Side-chain changes in a nanobody designed against a Verrucomicrobiae Wzt C-terminal domain-containing protein

A phenylalanine on a strand of the target, met by both loop and framework residues of the starting nanobody, was the most distinctive residue of the site. The target was a Wzt C-terminal domain-containing protein from Verrucomicrobiae, of which this sequence may be a single domain.

Target sequence: MNSIIPNLQQFQLEELGKTPMVDNPNAEISFKVDLEPSRVTKRILVGIRDESCNRGITVAVYPATGEVCDLSNGGGVIGYLSQSPVSPGSPIACDLTLYRFGANFVCSVRIQGEIFLYPAFSLEGNTRLTAFVGQEGESEDQRLSWSRLRLDVLEQPAAA

Starting nanobody: QVQLQESGGGLVQAGGSLRLSCAASGNILIILAMGWYRQAPGKERELVAGIISTGSTDYADSVKGRFTISRDNAKNTVYLQMNSLKPEDTAVYYCAVIVLDLNGPRPLARYWGQGTQVTVSS

The two are predicted to dock like this:
């Protein structure tokens, strides 16, 4: 299933990095970041995508309710954090993992240690993925704070 | 932990058929993808066929129309039906699965089989 990323203009977006070209058909891509919403943050956003076709993972989290949404497929709730609300200034640990399996990327979304099922997507050919974050809320002097960034592309070893 | 049991390889004449099987067992919550890779001597391992949890399949161009992947969800088993075999299909074939790993250091885990030899003679 190919993802189409909706309009994100209501978010203050920040690109955190790009992968090298992912040309190994069994690559693992790992994107980890801690996000610290402010008192005025309505939603945080964390994602990794191929910008040329807007396919990938795009997830929003509402700190006040713990609601977790998939924004790639027109929006929709994929679950709730078991501990909510998340206090302002407390980190939300985000861990997005993609395992390439031929033309498909099998996905995992882990937020605050909890796993949310996320649809696989496919891409033709090799790709370069962009990791990004964002927030929605009042924008004056409140900036999205992030830390503990990891963006890695790993090759899964051959058997043995 | 997940164990993969492969079977069905062997020696076959060109034009013949083989069926590979791979059964996954152990502590399995959800299998997100299953499939077959192959590696010929001196070459890199390549995807032959895969099937993901949605039922979507993927095939290498060199095997399209000749190979068919299928799975039996009740048995956690994937099959590769290989028809019209050619000498260039000779390789070690490796089963691969991707599972959801709720308690591990990584949210997904990929497992590989030990490999089974397929030899297609002229």

All structures and effects on binding were computed rather than measured, and reflect a structure prediction model's assessment of the interface. Residues are numbered sequentially along each chain, without an antibody numbering scheme.

In the starting model, that phenylalanine, target Phe101, lay against binder Ala33, Tyr37, Leu47 and Ile98. The binder's CDR3 loop extended over target Tyr99, Val106, Ser108 and Ile115, while its framework met the target loop around Asn26 and the tail around Ala159. A script chose the changes and applied them to the best design so far, here called the parent sequence.

Trial 1. G35A+P107A was predicted to impair binding and was not kept. In the parent sequence, Gly35 of CDR1 only grazed target Phe101, and Pro107 of CDR3 rested on target Ser108. The variant could not be placed reliably on the target, so its contacts were unknown. Glycine and proline both influence backbone shape, and either replacement could have been responsible.

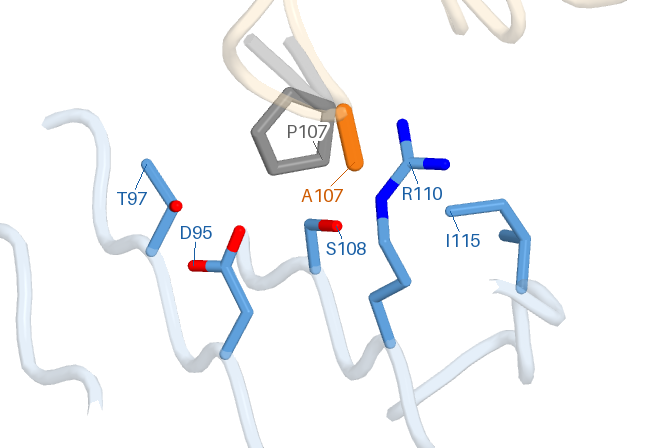
P107A is shown near target Thr97, Ser108, Arg110 and Ile115, with the old side chain in gray, the new one in orange and target residues in blue. Only one of the repeated predictions is pictured each time, with dashes for its possible hydrogen bonds; the text goes by what most predictions agree on, which may be fewer bonds.

Trial 2. G50L+G104I gave a far poorer predicted binder, and the parent sequence stood. Binder Gly50 in CDR2 had been in marginal contact with target Phe101, as had binder Gly104 in CDR3 with target Arg110. No dependable binding geometry emerged for the variant. A bulky side chain may have lacked room at one or both positions.

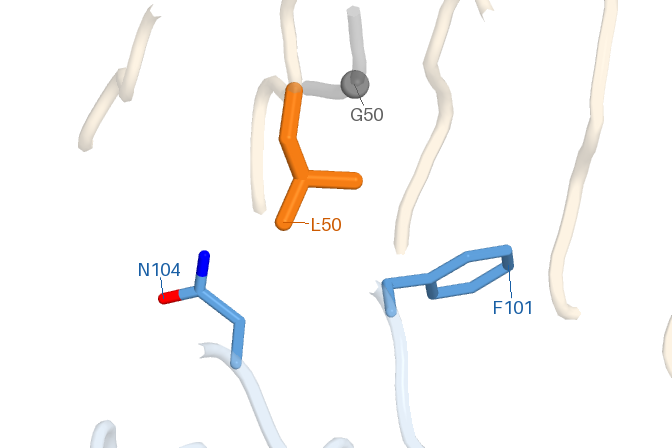
G50L is shown with target Phe101 and Asn104.

Trial 3. L102R was predicted to improve binding and was carried forward. Leu102 in the binder's CDR3 had lain against target Ile115, whereas the arginine held no consistent target contact in this model. Elsewhere, binder Tyr37 gained a hydrogen bond to the backbone of target Gly102, while binder Pro107 and Trp112 lost their packing with target Ser108 and Ala159, respectively. These mixed shifts did not clearly explain the gain.

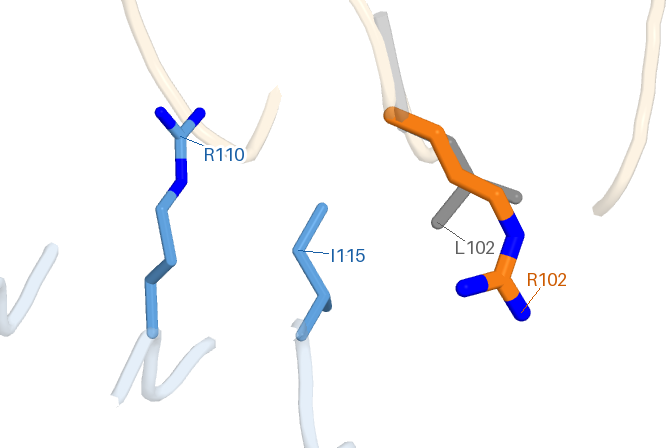
L102R is shown with target Arg110 and Ile115.

Trial 4. I52V+R110P was predicted to boost binding, and both changes entered the parent sequence. In CDR2, Val52 still met target Asn104 but exchanged the isoleucine's contact with target Val106 for one with Ala120. In CDR3, Pro110 stayed against target Tyr99, giving up the arginine's packing with target Asn26 and its hydrogen bonds to the backbone of target Asn26 and Arg100. Binder Arg45 and Leu108 gained contacts with target Ala159 and Leu98, respectively, although binder Tyr37 and Leu108 lost hydrogen bonds and binder Leu47 left target Phe101. Better shape fit may have outweighed the lost hydrogen bonds, but this trial did not separate the two changes.

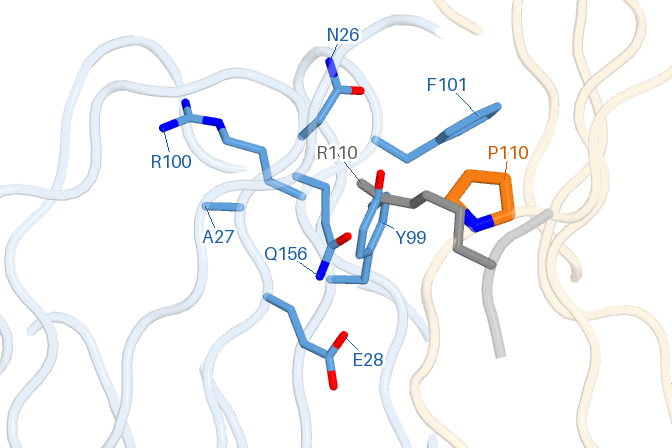
R110P is shown with target residues including Asn26, Tyr99, Arg100 and Gln156.

Trial 5. G104S yielded a better predicted binder, which became the parent sequence. Glycine and serine at this CDR3 position both hydrogen-bonded to target Arg110 through their backbone, and the only other difference was that binder Arg45 lost contact with target Ala158. The contacts therefore did not account for the result, although serine may have made the loop less flexible.

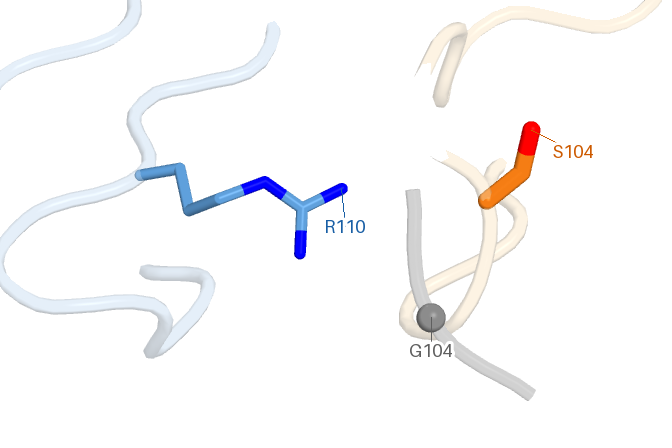
G104S is shown beside target Arg110.

Trial 6. L32F+S56T was predicted to diminish binding sharply and was discarded. Phe32 in CDR1 lay against target Val106 as the leucine had, while Thr56 in CDR2 lost the serine's hydrogen bond to target Asn104. Binder Arg102, which in the parent sequence now engaged target Arg110 and Ile115, lost those contacts, and binder Arg45 gained a hydrogen bond to the backbone of target Ala159. The larger ring may have displaced CDR3, but a contribution from the threonine could not be excluded.

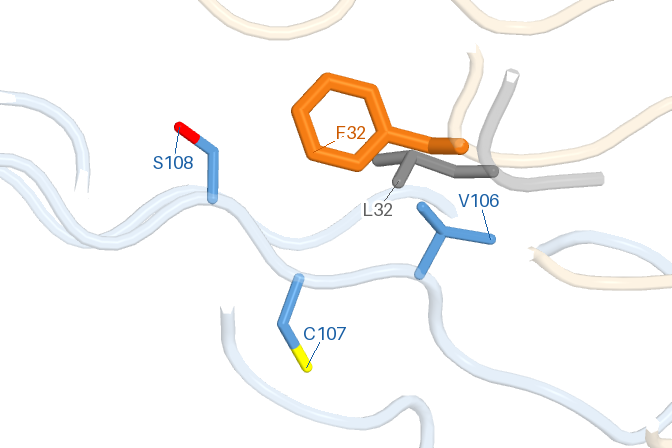
L32F is shown with target Val106, Cys107 and Ser108.

Trial 7. With V52I, the design was expected to be a weaker binder, so valine stayed. The restored isoleucine met target Asn104 and Val106 in place of Asn104 and Ala120. Binder Leu108 lost its own contact with target Val106, while binder Tyr94 gained one with target Ala159. This reversion isolated a benefit of valine, possibly because isoleucine's extra carbon interfered with CDR3 packing around target Val106.

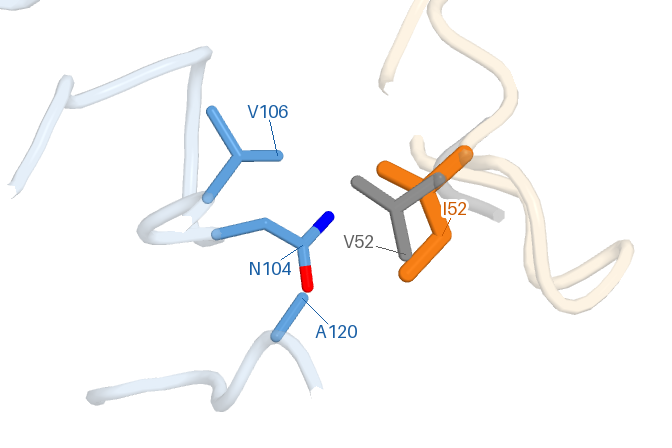
V52I is shown with target Asn104, Val106 and Ala120.

Trial 8. A33H was predicted to impair binding severely and was rejected. The methyl group of Ala33 in CDR1 had sat directly against target Phe101, and with histidine there the model found no reliable arrangement of the complex. A larger, more polar ring probably could not fit beside the phenylalanine.

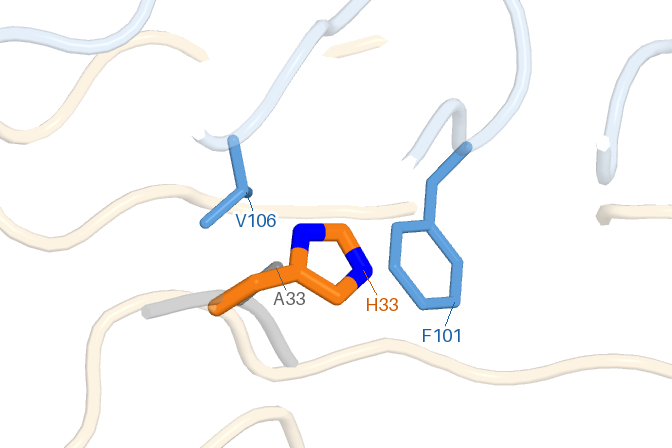
A33H is shown with target Phe101 and Val106.

Trial 9. I98V+A109I was predicted to improve binding, and both CDR3 changes were adopted. Binder Val98 covered target Tyr99, Phe101 and Val106 just as the isoleucine had, and neither residue at binder position 109 made lasting contact with the target. The only addition was between framework Tyr94 and target Ala159. The benefit may have been indirect and could not be assigned to either change.

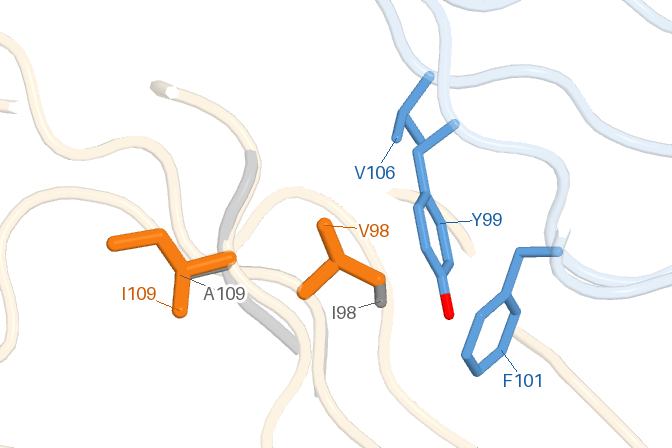
I98V+A109I is shown with target Tyr99, Phe101 and Val106.

Trial 10. A96E+S104E left predicted binding about the same, and the parent sequence was retained. At the base of CDR3, Glu96 preserved the alanine's contact with target Phe101, packed against target Tyr99 and added hydrogen bonds to target Asn26 and Tyr99. Binder Glu104 kept the backbone hydrogen bond to target Arg110. However, binder Val98 and Pro107 lost touch with target Val106 and Ser108, respectively. That loss, or the cost of burying a carboxylate, may have offset the new bonds.

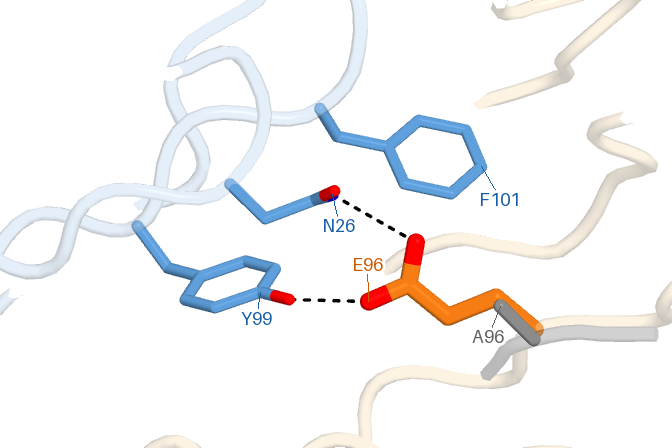
A96E is shown with target Asn26, Tyr99 and Phe101.

Trial 11. L108T produced a much poorer predicted binder and was dropped. Leu108 in CDR3 had spanned two target strands, touching Thr97, Leu98 and Tyr99 on one and Val106, Cys107 and Ser108 on the other. Threonine reached only target Thr97 and Tyr99, and binder Val98 also lost target Val106. The shorter, more polar side chain appeared unable to cover this largely nonpolar surface.

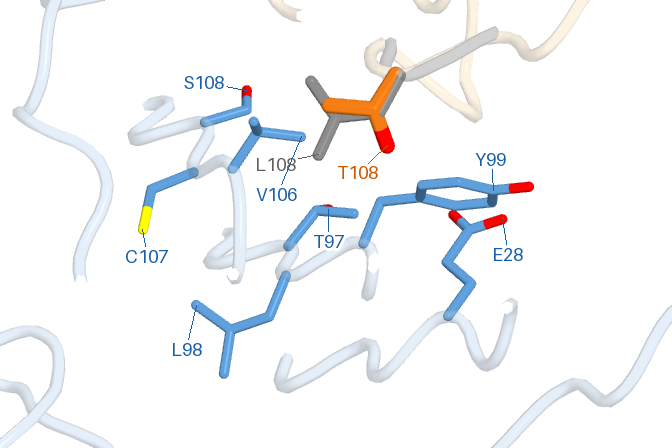
L108T is shown with target residues including Thr97, Leu98, Tyr99, Val106, Cys107 and Ser108.

Trial 12. S56G+S104N had no appreciable effect on predicted binding and was not adopted. Binder Ser56 only brushed target Asn104 in this parent sequence, and glycine did likewise. Binder Asn104 maintained the hydrogen bond to target Arg110. Because that bond came from the binder's backbone, it plausibly tolerated serine, glutamate and asparagine alike.

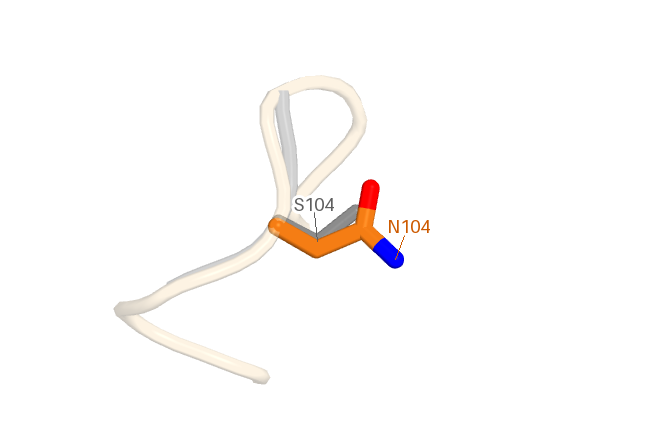
S104N is shown with no target residue near enough to be drawn.

Trial 13. P110R was predicted to diminish binding, and proline remained. Binder Pro110 had rested on target Tyr99 and Gln156. The arginine kept the tyrosine contact and hydrogen-bonded to target Asn26, Tyr99 and the backbone of Pro157, and binder Arg45 and Ser56 also gained contacts. Against this, binder Leu47, Tyr94 and Val98 lost their packing with target Gly102, Ala159 and Val106, respectively. The compact, rigid proline may have seated the binder in a way that mattered more than added hydrogen bonds.

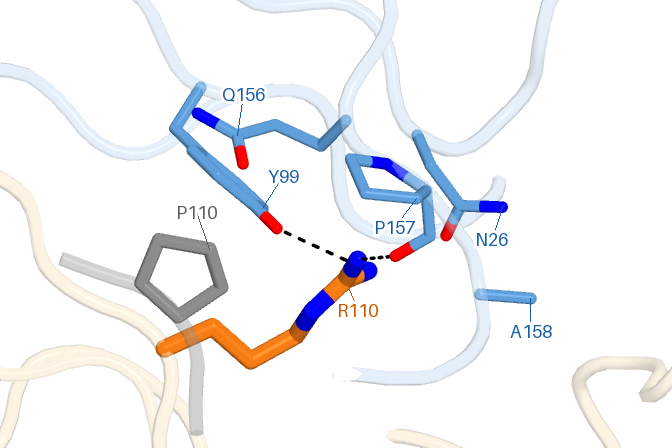
P110R is shown with target Asn26, Tyr99, Gln156, Pro157 and Ala158.

Trial 14. The A96G+P107L variant was expected to be a far weaker binder and was set aside. Binder Gly96 lost most of the alanine's contact with target Phe101. Binder Leu107 reached target Thr97 and Arg110 in addition to Ser108 and Ile115, and binder Ile30 gained target Leu117. Yet binder Arg102 lost its hydrogen bonds to target Arg110 and Ile115, and binder Tyr94 left target Ala159. A gap beside the phenylalanine, a loop distorted by the loss of proline, or both could have explained the decline.

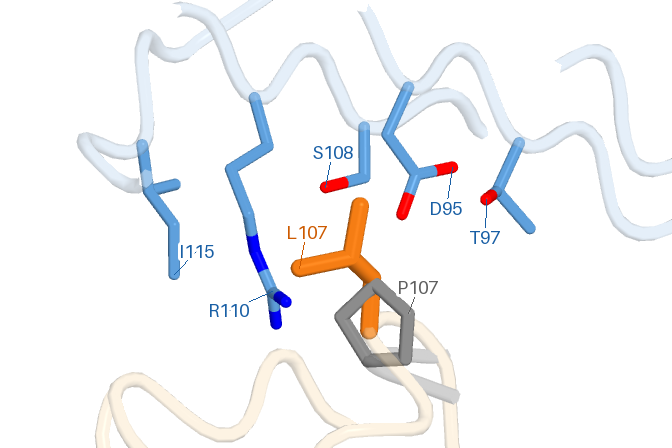
P107L is shown with target Asp95, Thr97, Ser108, Arg110 and Ile115.

Trial 15. R106V+L108A was predicted to impair binding greatly and was not retained. The changes removed the salt bridge from binder Arg106 to target Glu28 and truncated the leucine that bridged the target strands. The variant had no trustworthy modelled position. In view of trial 11, losing the leucine may have been sufficient, so the value of the salt bridge remained unresolved.

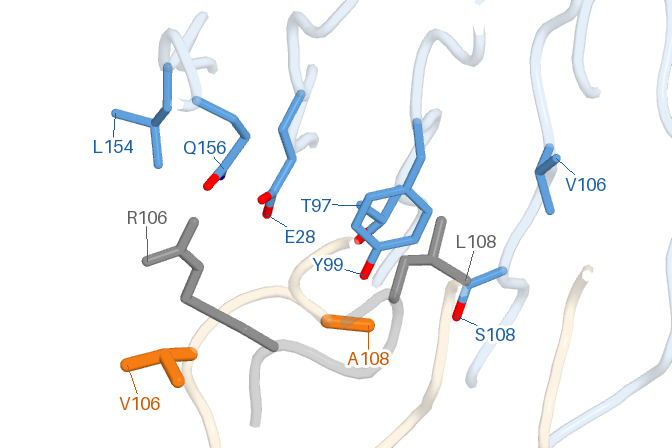
R106V+L108A is shown with target residues including Glu28, Thr97, Tyr99, Val106 and Ser108.

Trial 16. M34R was neither a better nor a poorer predicted binder, and methionine was kept. Both side chains at this CDR1 position made only glancing contact with target Phe101, although binder Tyr94 lost target Ala159 in the variant. Unlike its neighbor Ala33, this binder residue seemed to have little role at the interface.

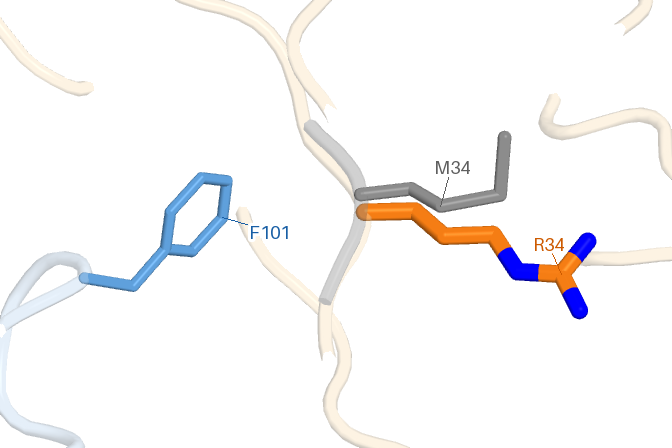
M34R is shown beside target Phe101.

Trial 17. R102I left predicted binding essentially unchanged, so arginine stayed. Binder Ile102 retained the backbone hydrogen bond to target Arg110 and the packing against target Ile115, but lacked the arginine's hydrogen bond to the Ile115 backbone. Binder Trp112 also lost target Ala159. A positive charge thus appeared unnecessary here, and the earlier advantage of arginine over leucine remained unexplained.

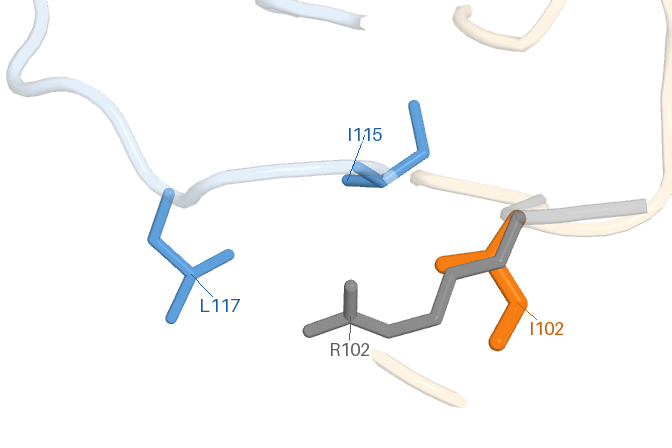
R102I is shown with target Ile115 and Leu117.

The best design was the one obtained in trial 9, carrying I52V+I98V+L102R+G104S+A109I+R110P. It was expected to be a far stronger binder than the starting nanobody, and its interface was modelled with confidence.

Final nanobody: QVQLQESGGGLVQAGGSLRLSCAASGNILIILAMGWYRQAPGKERELVAGIVSTGSTDYADSVKGRFTISRDNAKNTVYLQMNSLKPEDTAVYYCAVVVLDRNSPRPLIPYWGQGTQVTVSS

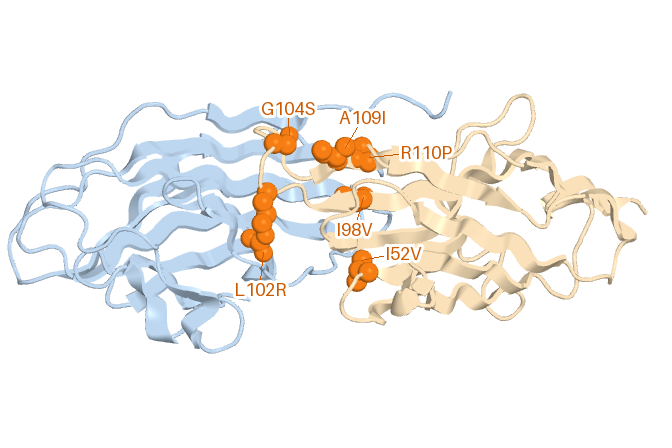
The whole final complex is shown with the target in pale blue, the binder in pale orange and the side chains that differ from the start as orange spheres.

Overall, the predictions favored close nonpolar packing over target Tyr99, Phe101 and Val106. In the binder, the clearest requirements were a hydrophobic side chain long enough to bridge the strands, as in Leu108, and a small one beside the phenylalanine, as in Ala33. Single reversions also favored valine over isoleucine at binder position 52 and proline over arginine at position 110. Binder Leu32, Ala96, Val98 and Pro107 completed this surface, although each was tested only alongside another change. Around it, framework Tyr37 and Leu47 flanked target Phe101, and binder Arg106 paired with target Glu28.

Binder positions 102 and 104, which engaged target Arg110 through their backbone, were more permissive: arginine or isoleucine served at the first, and several polar residues at the second. The predictions argued against enlarging binder Ala33 or shortening Leu108 and, less certainly because the changes were paired, against adding bulk at binder positions 32 and 50 or replacing Pro107. Extra hydrogen bonds brought no predicted gain when they came with a loss of packing against target Val106.